Substitutions in a nanobody against spore germination protein B3

The target was spore germination protein B3 from Pelotomaculum propionicicum, possibly a single domain of it.

Target sequence: MSIDITRSSTEVEPQYDGDSVWFNVNIDLEGDLLEQQSAENILEREVRKAIEEKIAGEVEEKVGIALEKAQREYGVDVFDFGVAFHQKYPGEWKELKGHWDEVFSNAEVNLTVEAHLRRSGLQGRRTAEK

Starting nanobody, numbered sequentially: QVKLQESGGGLVQPGGSLRLSCASSVPVSSINRMGWYRQAPGKQRELVAGIGRFGGTKYADSVKGRFTISRDDAKNTVFLQMNSLTTEDTAVYYCNARIIRGNSPEDYWGQGTQVTVSS

The two are predicted to dock like this:
Amino acid sequence: MSIDITRSSTEVEPQYDGDSVWFNVNIDLEGDLLEQQSAENILEREVRKAIEEKIAGEVEEKVGIALEKAQREYGVDVFDFGVAFHQKYPGEWKELKGHWDEVFSNAEVNLTVEAHLRRSGLQGRRTAEK
Amino acid sequence: QVKLQESGGGLVQPGGSLRLSCASSVPVSSINRMGWYRQAPGKQRELVAGIGRFGGTKYADSVKGRFTISRDDAKNTVFLQMNSLTTEDTAVYYCNARIIRGNSPEDYWGQGTQVTVSS
Repeated sequence: MSIDITRSSTEVEPQYDGDSVWFNVNIDLEGDLLEQQSAENILEREVRKAIEEKIAGEVEEKVGIALEKAQREYGVDVFDFGVAFHQKYPGEWKELKGHWDEVFSNAEVNLTVEAHLRRSGLQGRRTAEK
Repeated sequence: QVKLQESGGGLVQPGGSLRLSCASSVPVSSINRMGWYRQAPGKQRELVAGIGRFGGTKYADSVKGRFTISRDDAKNTVFLQMNSLTTEDTAVYYCNARIIRGNSPEDYWGQGTQVTVSS
């Protein structure tokens, strides 16, 4: 059974309540199962969901490790979360930009990863876009 | 609600070691950040060490190289190994857990455990 990841997207949503900064990070992966099986829809859906959960878990772990290394060990916003914050909170950015790496290093991040796979050969698929 | 229970404090001689434990009522793998803070008499509470959901660690400069924070997901417990203790490490040590719920972070604190370094 082979998997081809066809699209990846990331949304970074900053939040600020005047005291604390945090981020909701959502990663969506889309791909194709490259092998075909003649199976009942329930069995195929259960197998597909298990694979989707495994892929999402592996990506979440890798991204989480990289993010925490940047926040806890390096103390540098290498992912440009500051760009997303600046866009949503331009006034507040003026106050925080001077020590943004400290703000980033202390911010909480809620990371969510989802994967969505479809069987190869289905017609009318929404495939990789952007 | 998250309940945290510290243990492992006590009296120790300078140069000695202690290991603090913090048991959580919820899986520690689901908590965004856990850590240890300390407060000495007449001083403000300060961060000692923190550990993130994915294992990233942070230490106060005063404890780097001497203290190690770690986590055991199977035991729902966070540990602080404290080596080469000095009298300046004497304080009440508090376990903290931070979780984001909805639109704001929430902090939960243990009751504290006394560490006394004295000859």

All structures and changes in binding described here were predicted, and none was measured.

The first step combined p.Arg33Thr and p.Lys58Gly. In CDR1, Arg33 had formed a salt bridge with target Glu108 and a hydrogen bond to the Asn106 backbone, while lying against the like-charged Arg72. In CDR2, Lys58 had also hydrogen-bonded to target Asn106. Introducing the pair sharply decreased predicted affinity, and no reliable pose emerged. Loss of the salt bridge was a plausible cause, although the substitutions were not separated.

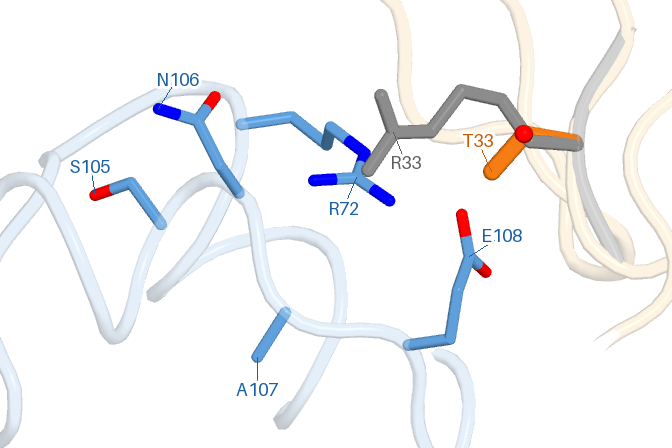
The p.Arg33Thr site on the parent's pose near target Arg72, Asn106 and Glu108, with the old side chain gray, the new one orange and target residues blue. Each close-up shows one of several predicted models, with close polar atoms joined by dashes; the description keeps to bonds found in a majority of the models.

The starting design next received p.Lys58Asn and p.Arg101Ser, replacing the lysine bonded to target Asn106 and a CDR3 arginine with no lasting contact. For this variant, the modelled interface bound better, and it became the parent. Asn58 rested against target Arg72, while binder Ile100 and Pro105 gained contacts with target Val109 and Glu108, respectively. Ser101 made no stable contact. Removing positive charge near Arg72 may have helped.

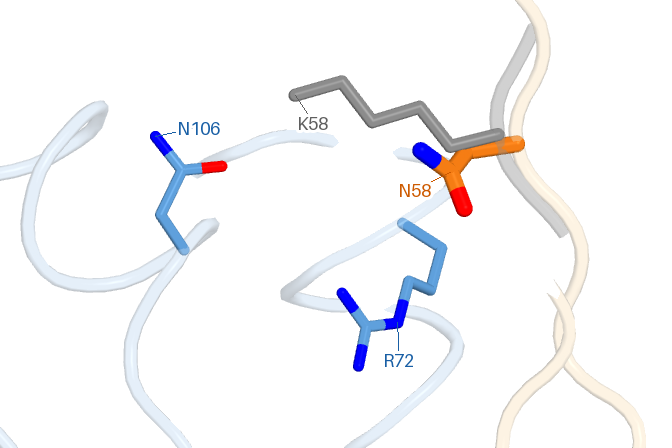
The p.Lys58Asn site beside target Arg72 and Asn106.

Then came p.Gly52Leu and p.Ile100Val. Gly52 in CDR2 had grazed target Glu68, and Ile100 in CDR3 had lain along target Glu108, Val109 and Asn110. Following these substitutions, the binder was expected to bind far less tightly. Without a dependable pose, the contacts offered no explanation, and neither substitution could be blamed individually.

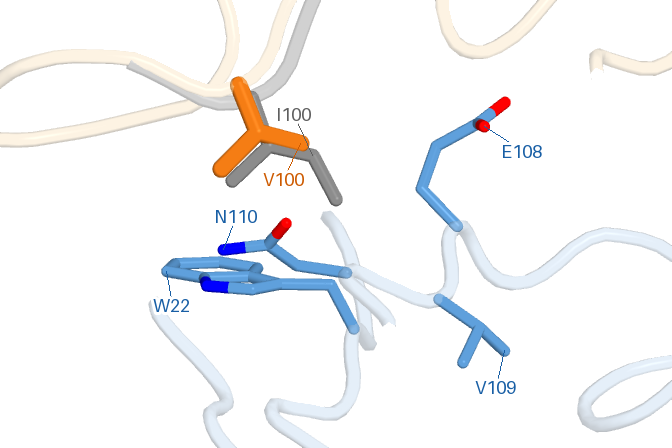
The p.Ile100Val site on the parent's pose, with target Trp22, Glu108, Val109 and Asn110.

The following step paired p.Gly52His with p.Arg53Asn. Beside the glycine, Arg53 had made a salt bridge with target Glu60 and a backbone hydrogen bond to Glu68. With both introduced, computed affinity fell steeply, and the binder could not be placed reliably. A short, neutral asparagine could not reproduce the ion pair, which may have contributed.

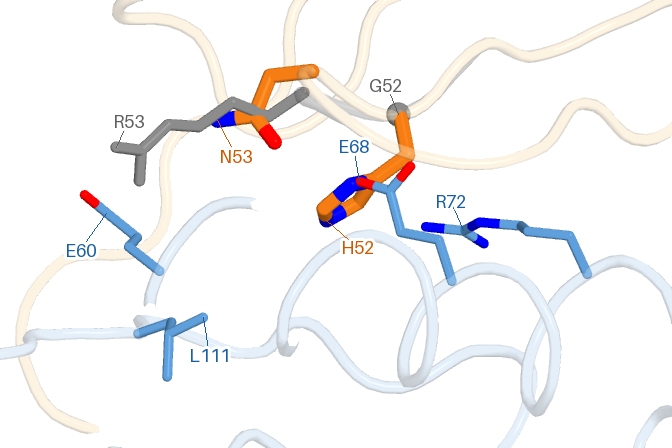
The p.Arg53Asn and p.Gly52His sites on the parent's pose near target Glu60, Glu68 and Arg72.

Another step made p.Arg53Lys and p.Phe54Arg. Next to the salt-bridging arginine, Phe54 had covered target Glu60, Glu61, Gly64, Ile65, Glu68 and Leu111. In prediction, the variant looked like a much worse binder than the parent, with no settled pose. Lysine kept the positive charge, but arginine probably suited the partly nonpolar patch less well than an aromatic ring.

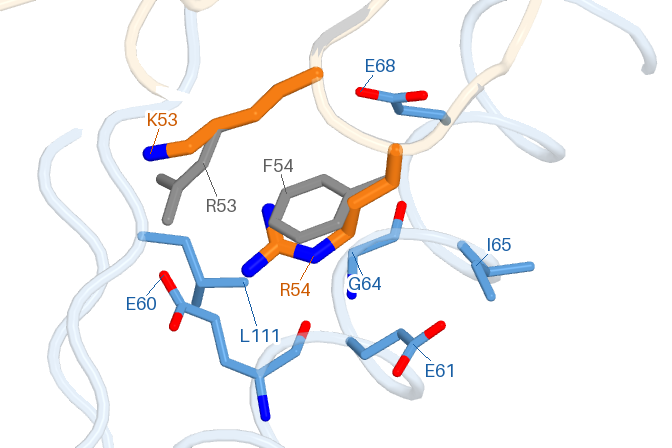
The p.Phe54Arg and p.Arg53Lys sites on the parent's pose, with target Glu60, Gly64, Ile65, Glu68 and Leu111.

The substitutions p.Asn32Tyr and p.Gly56Met altered CDR1 and CDR2. Asn32 had hydrogen-bonded to the backbone of target Val109, and the Gly56 backbone to target Glu68. The variant showed greatly reduced predicted binding and an uncertain placement. Either larger side chain may have crowded a close approach.

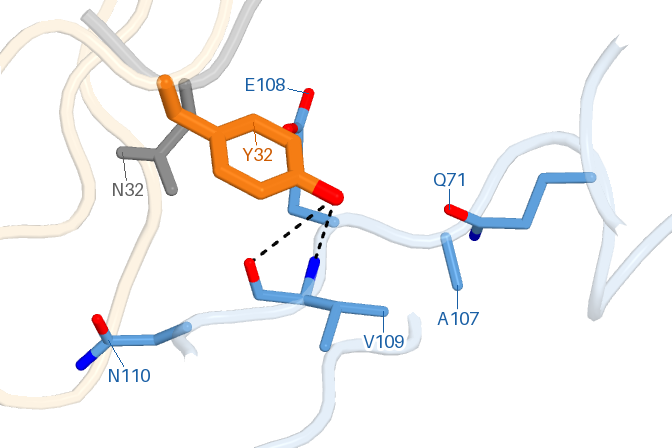
The p.Asn32Tyr site near target Glu108, Val109 and Asn110.

Next, p.Gly52Leu returned alongside p.Ser104Thr. Gly52 had only brushed target Glu68, whereas Ser104 in CDR3 had leaned on target Trp22. Introducing these substitutions increased predicted affinity, and both were carried forward. The pose shifted, with Leu52 against target Ala107 and Glu108 and Thr104 lacking a steady partner. Binder Asn32 reached target Glu108, Phe54 reached Leu67, and Arg98 hydrogen-bonded to Ser20. Binder Arg33 left target Arg72, and Arg53 lost its backbone bond to Glu68. Added packing and relief of repulsion probably helped, though leucine's earlier result showed that its effect depended on context.

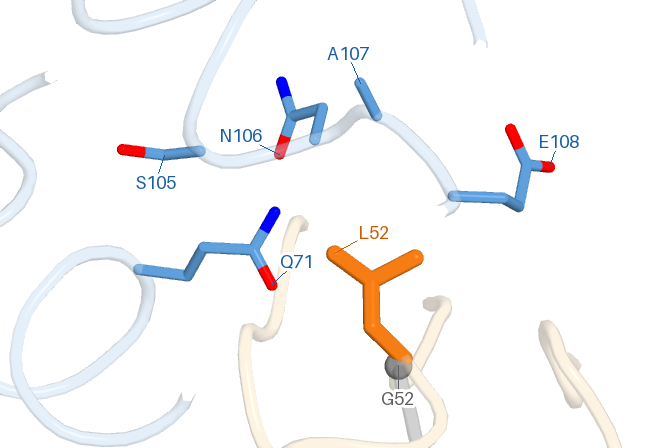
The p.Gly52Leu site, with the old binder laid onto the new pose near target Asn106, Ala107 and Glu108.

The new parent received p.Gly56Glu and p.Arg98Lys. Gly56 had skimmed target Arg72, and Arg98 in CDR3 had engaged both target Ser20 and, through a salt bridge, Glu108. For this variant, the interface was predicted to bind far worse, and no credible pose was found. Lysine may have been unable to serve both partners as the branched guanidinium group had, or glutamate may have been too large.

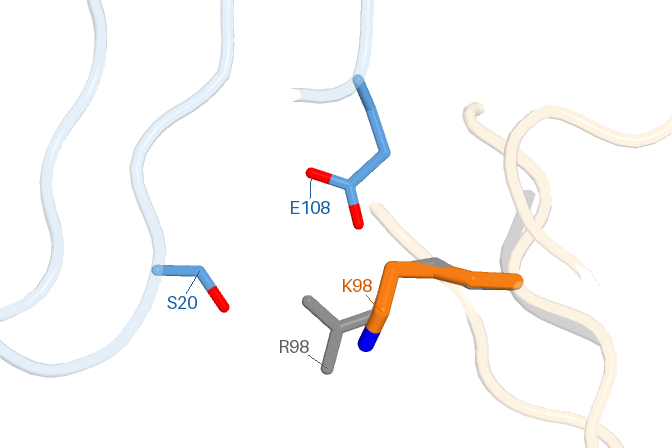
The p.Arg98Lys site on the parent's pose, with target Ser20 and Glu108.

A further step joined p.Leu52Trp and p.Ser101Pro. Leu52 had packed against target Ala107 and Glu108, while Ser101 had no regular partner. Following the changes, the binder was expected to bind much less tightly. Trp52 touched target Glu68, Arg72 and Glu108, and Pro101 remained unengaged. Despite some gains elsewhere, binder Arg33 lost its bond to target Asn106, and both it and Asn32 lost packing on Glu108. The bulky indole may have displaced CDR1, or proline may have distorted CDR3.

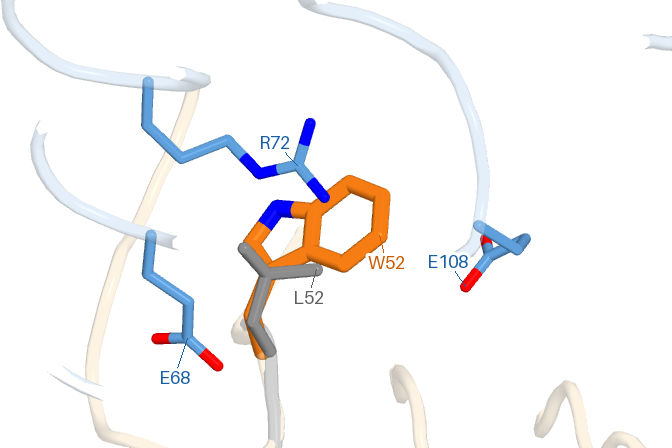
The p.Leu52Trp site, with the old binder laid onto the new pose beside target Glu68, Arg72 and Glu108.

In p.Asn32Leu and p.Asn58Tyr, the replaced asparagines had rested on target Glu108 and Asn106, respectively. With these introduced, predicted affinity fell heavily, leaving the pose unresolved. Larger, more hydrophobic side chains may have been ill suited to these polar neighbors.

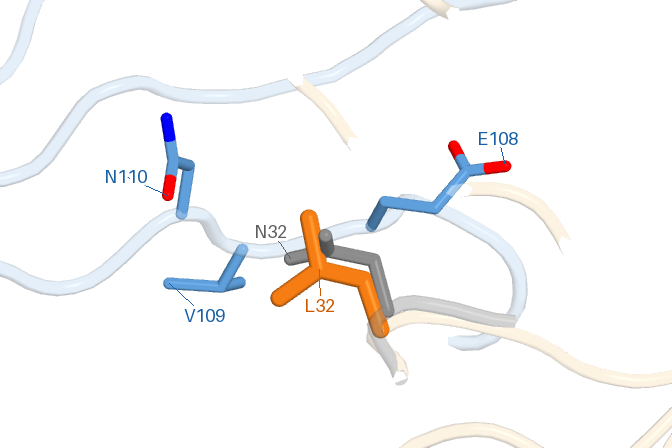
The p.Asn32Leu site on the parent's pose near target Glu108, Val109 and Asn110.

The next step combined p.Arg53Ser, p.Gly102Phe and p.Asn103Arg. Arg53 had paired with target Glu60. In CDR3, the Gly102 backbone had hydrogen-bonded to target Trp22 and Asn24, and Asn103 had bonded to target Gln15. The modelled variant looked like a far worse binder than the parent and had no trustworthy pose. Losing the salt bridge or crowding the glycine's backbone bonds could each have been responsible.

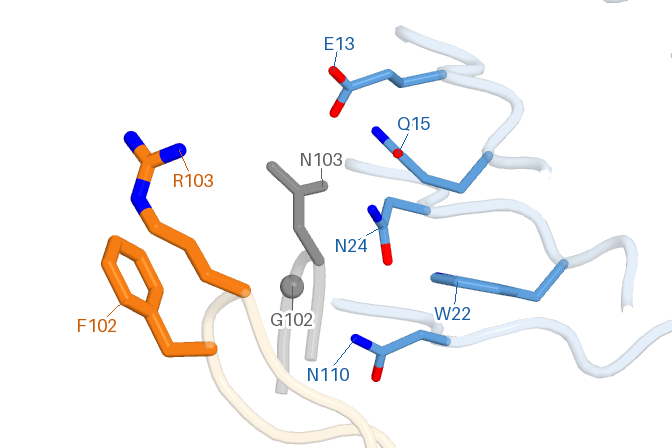
The p.Gly102Phe and p.Asn103Arg sites on the parent's pose, with target Gln15, Trp22 and Asn24.

Then p.Gly56Ala, p.Ile100Val and p.Pro105Arg were made together. Gly56 had lightly touched target Arg72. Ile100 had contacted target Trp22, Glu108 and Asn110, bonding to the last through its backbone, and Pro105 had lain on target Trp22. The variant showed improved predicted binding and became the parent. Arg105 formed salt bridges with target Asp17 and Asp19, hydrogen-bonded to Ser20 and still touched Trp22. Ala56 packed against target Gln71 and Arg72. Val100 gave up target Asn110, and Asn103 lost its bond to target Gln15. Matching the acidic loop with a positive charge was the likeliest benefit, although it was not isolated.

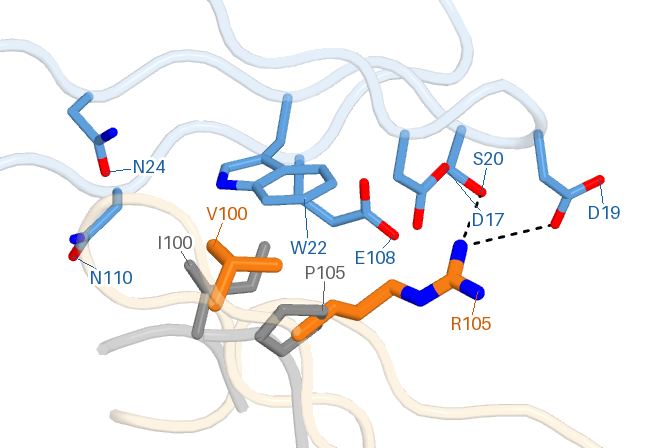
The p.Ile100Val and p.Pro105Arg sites near target Asp17, Asp19, Ser20, Trp22 and Glu108.

This parent received p.Ser101Gly and p.Gly102Met. Ser101 had made glancing contact with target Asn24 and Asn110, and Gly102 had kept its backbone bonds to target Trp22 and Asn24. Introducing the pair greatly decreased predicted affinity, and no convincing pose remained. As with phenylalanine, a large side chain at position 102 may have kept the loop from the target strand.

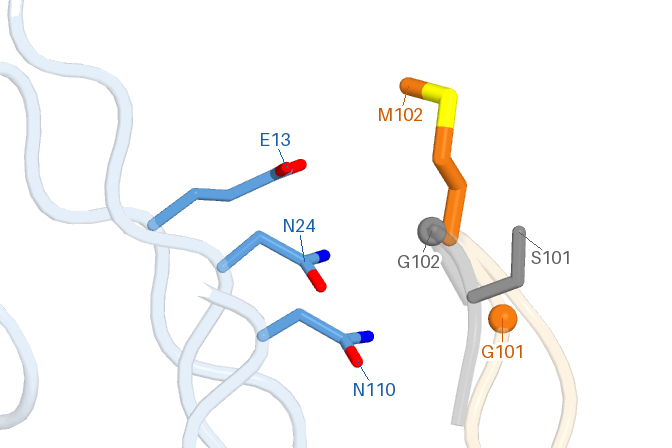
The p.Gly102Met and p.Ser101Gly sites near target Glu13, Asn24 and Asn110.

Another combination was p.Phe54Tyr, p.Ala56Gly and p.Val100Leu. Phe54 had sat on target Gly64, Leu67 and Leu111, Ala56 on target Gln71 and Arg72, and Val100 on target Trp22 and Glu108. For this variant, the computed interface bound worse. Tyr54 added a hydrogen bond to target Glu60, and Leu100 reached target Asn110, but Gly56 made only faint contact. Binder Asn32 lost target Glu108, and Arg33 lost its bond to target Asn106. The lost contacts apparently outweighed the new ones.

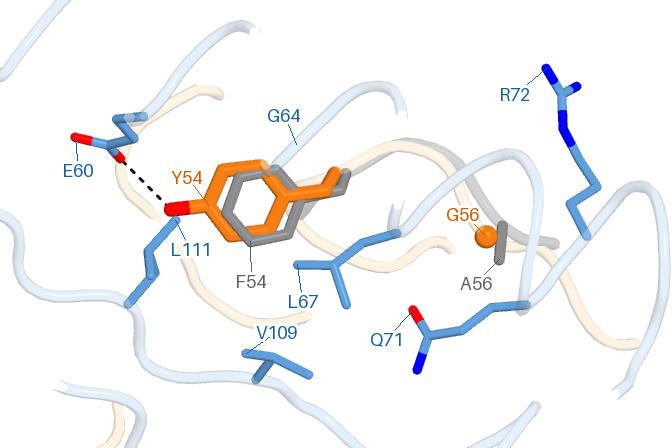
The p.Phe54Tyr and p.Ala56Gly sites, with target Glu60, Gly64, Leu67, Gln71 and Arg72.

The pair p.Asn32His and p.Arg98Gln replaced residues that had both touched target Glu108, Arg98 through a salt bridge accompanied by its bond to target Ser20. Following these substitutions, the binder was expected to bind far less tightly, and its position was uncertain. Neutral glutamine could not maintain the ion pair, though histidine may also have fitted poorly.

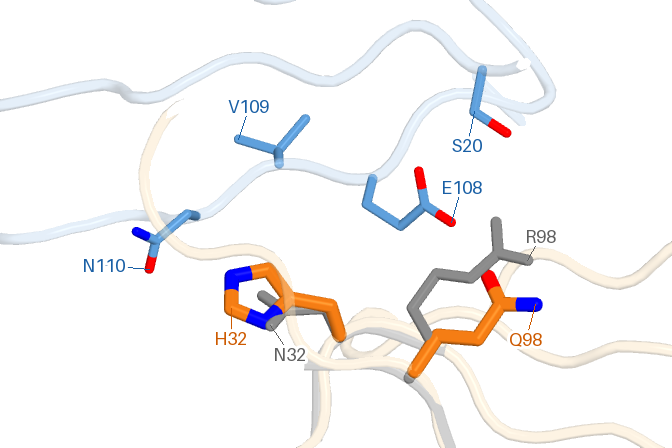
The p.Asn32His and p.Arg98Gln sites on the parent's pose near target Ser20 and Glu108.

The best design therefore carried p.Gly52Leu, p.Gly56Ala, p.Lys58Asn, p.Ile100Val, p.Arg101Ser, p.Ser104Thr and p.Pro105Arg. It was predicted to bind far better than the starting nanobody, with moderate confidence in the interface.

Final sequence: QVKLQESGGGLVQPGGSLRLSCASSVPVSSINRMGWYRQAPGKQRELVAGILRFGATNYADSVKGRFTISRDDAKNTVFLQMNSLTTEDTAVYYCNARIVSGNTREDYWGQGTQVTVSS

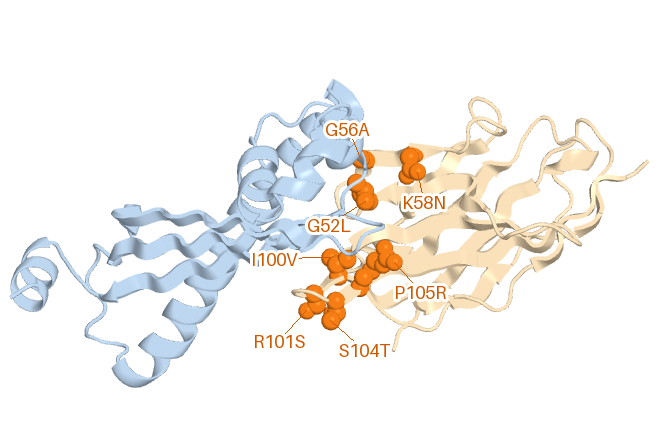
The final complex, with the target pale blue, the binder pale orange and side chains differing from the start as orange spheres.

The predictions favored arginines facing the target's acidic groups: binder positions 33 and 98 at Glu108, 53 at Glu60, and 105 at Asp17 and Asp19. Near target Arg72, they favored uncharged residues, with alanine at binder position 56 and asparagine at 58. Nonpolar packing came from Phe54 on target Gly64, Leu67 and Leu111, Leu52 on target Asn106 to Glu108, and Val100 on target Trp22 and Glu108. Binder Asn32 lay against target Glu108, and Gly102 supplied backbone bonds to target Trp22 and Asn24. Because substitutions always came in groups, these preferences remained inferences. They argued against replacing the salt-bridging arginines, even with lysine, putting a charge at 54, exceeding leucine's size at 52, or adding large side chains at 32, 56 and 102.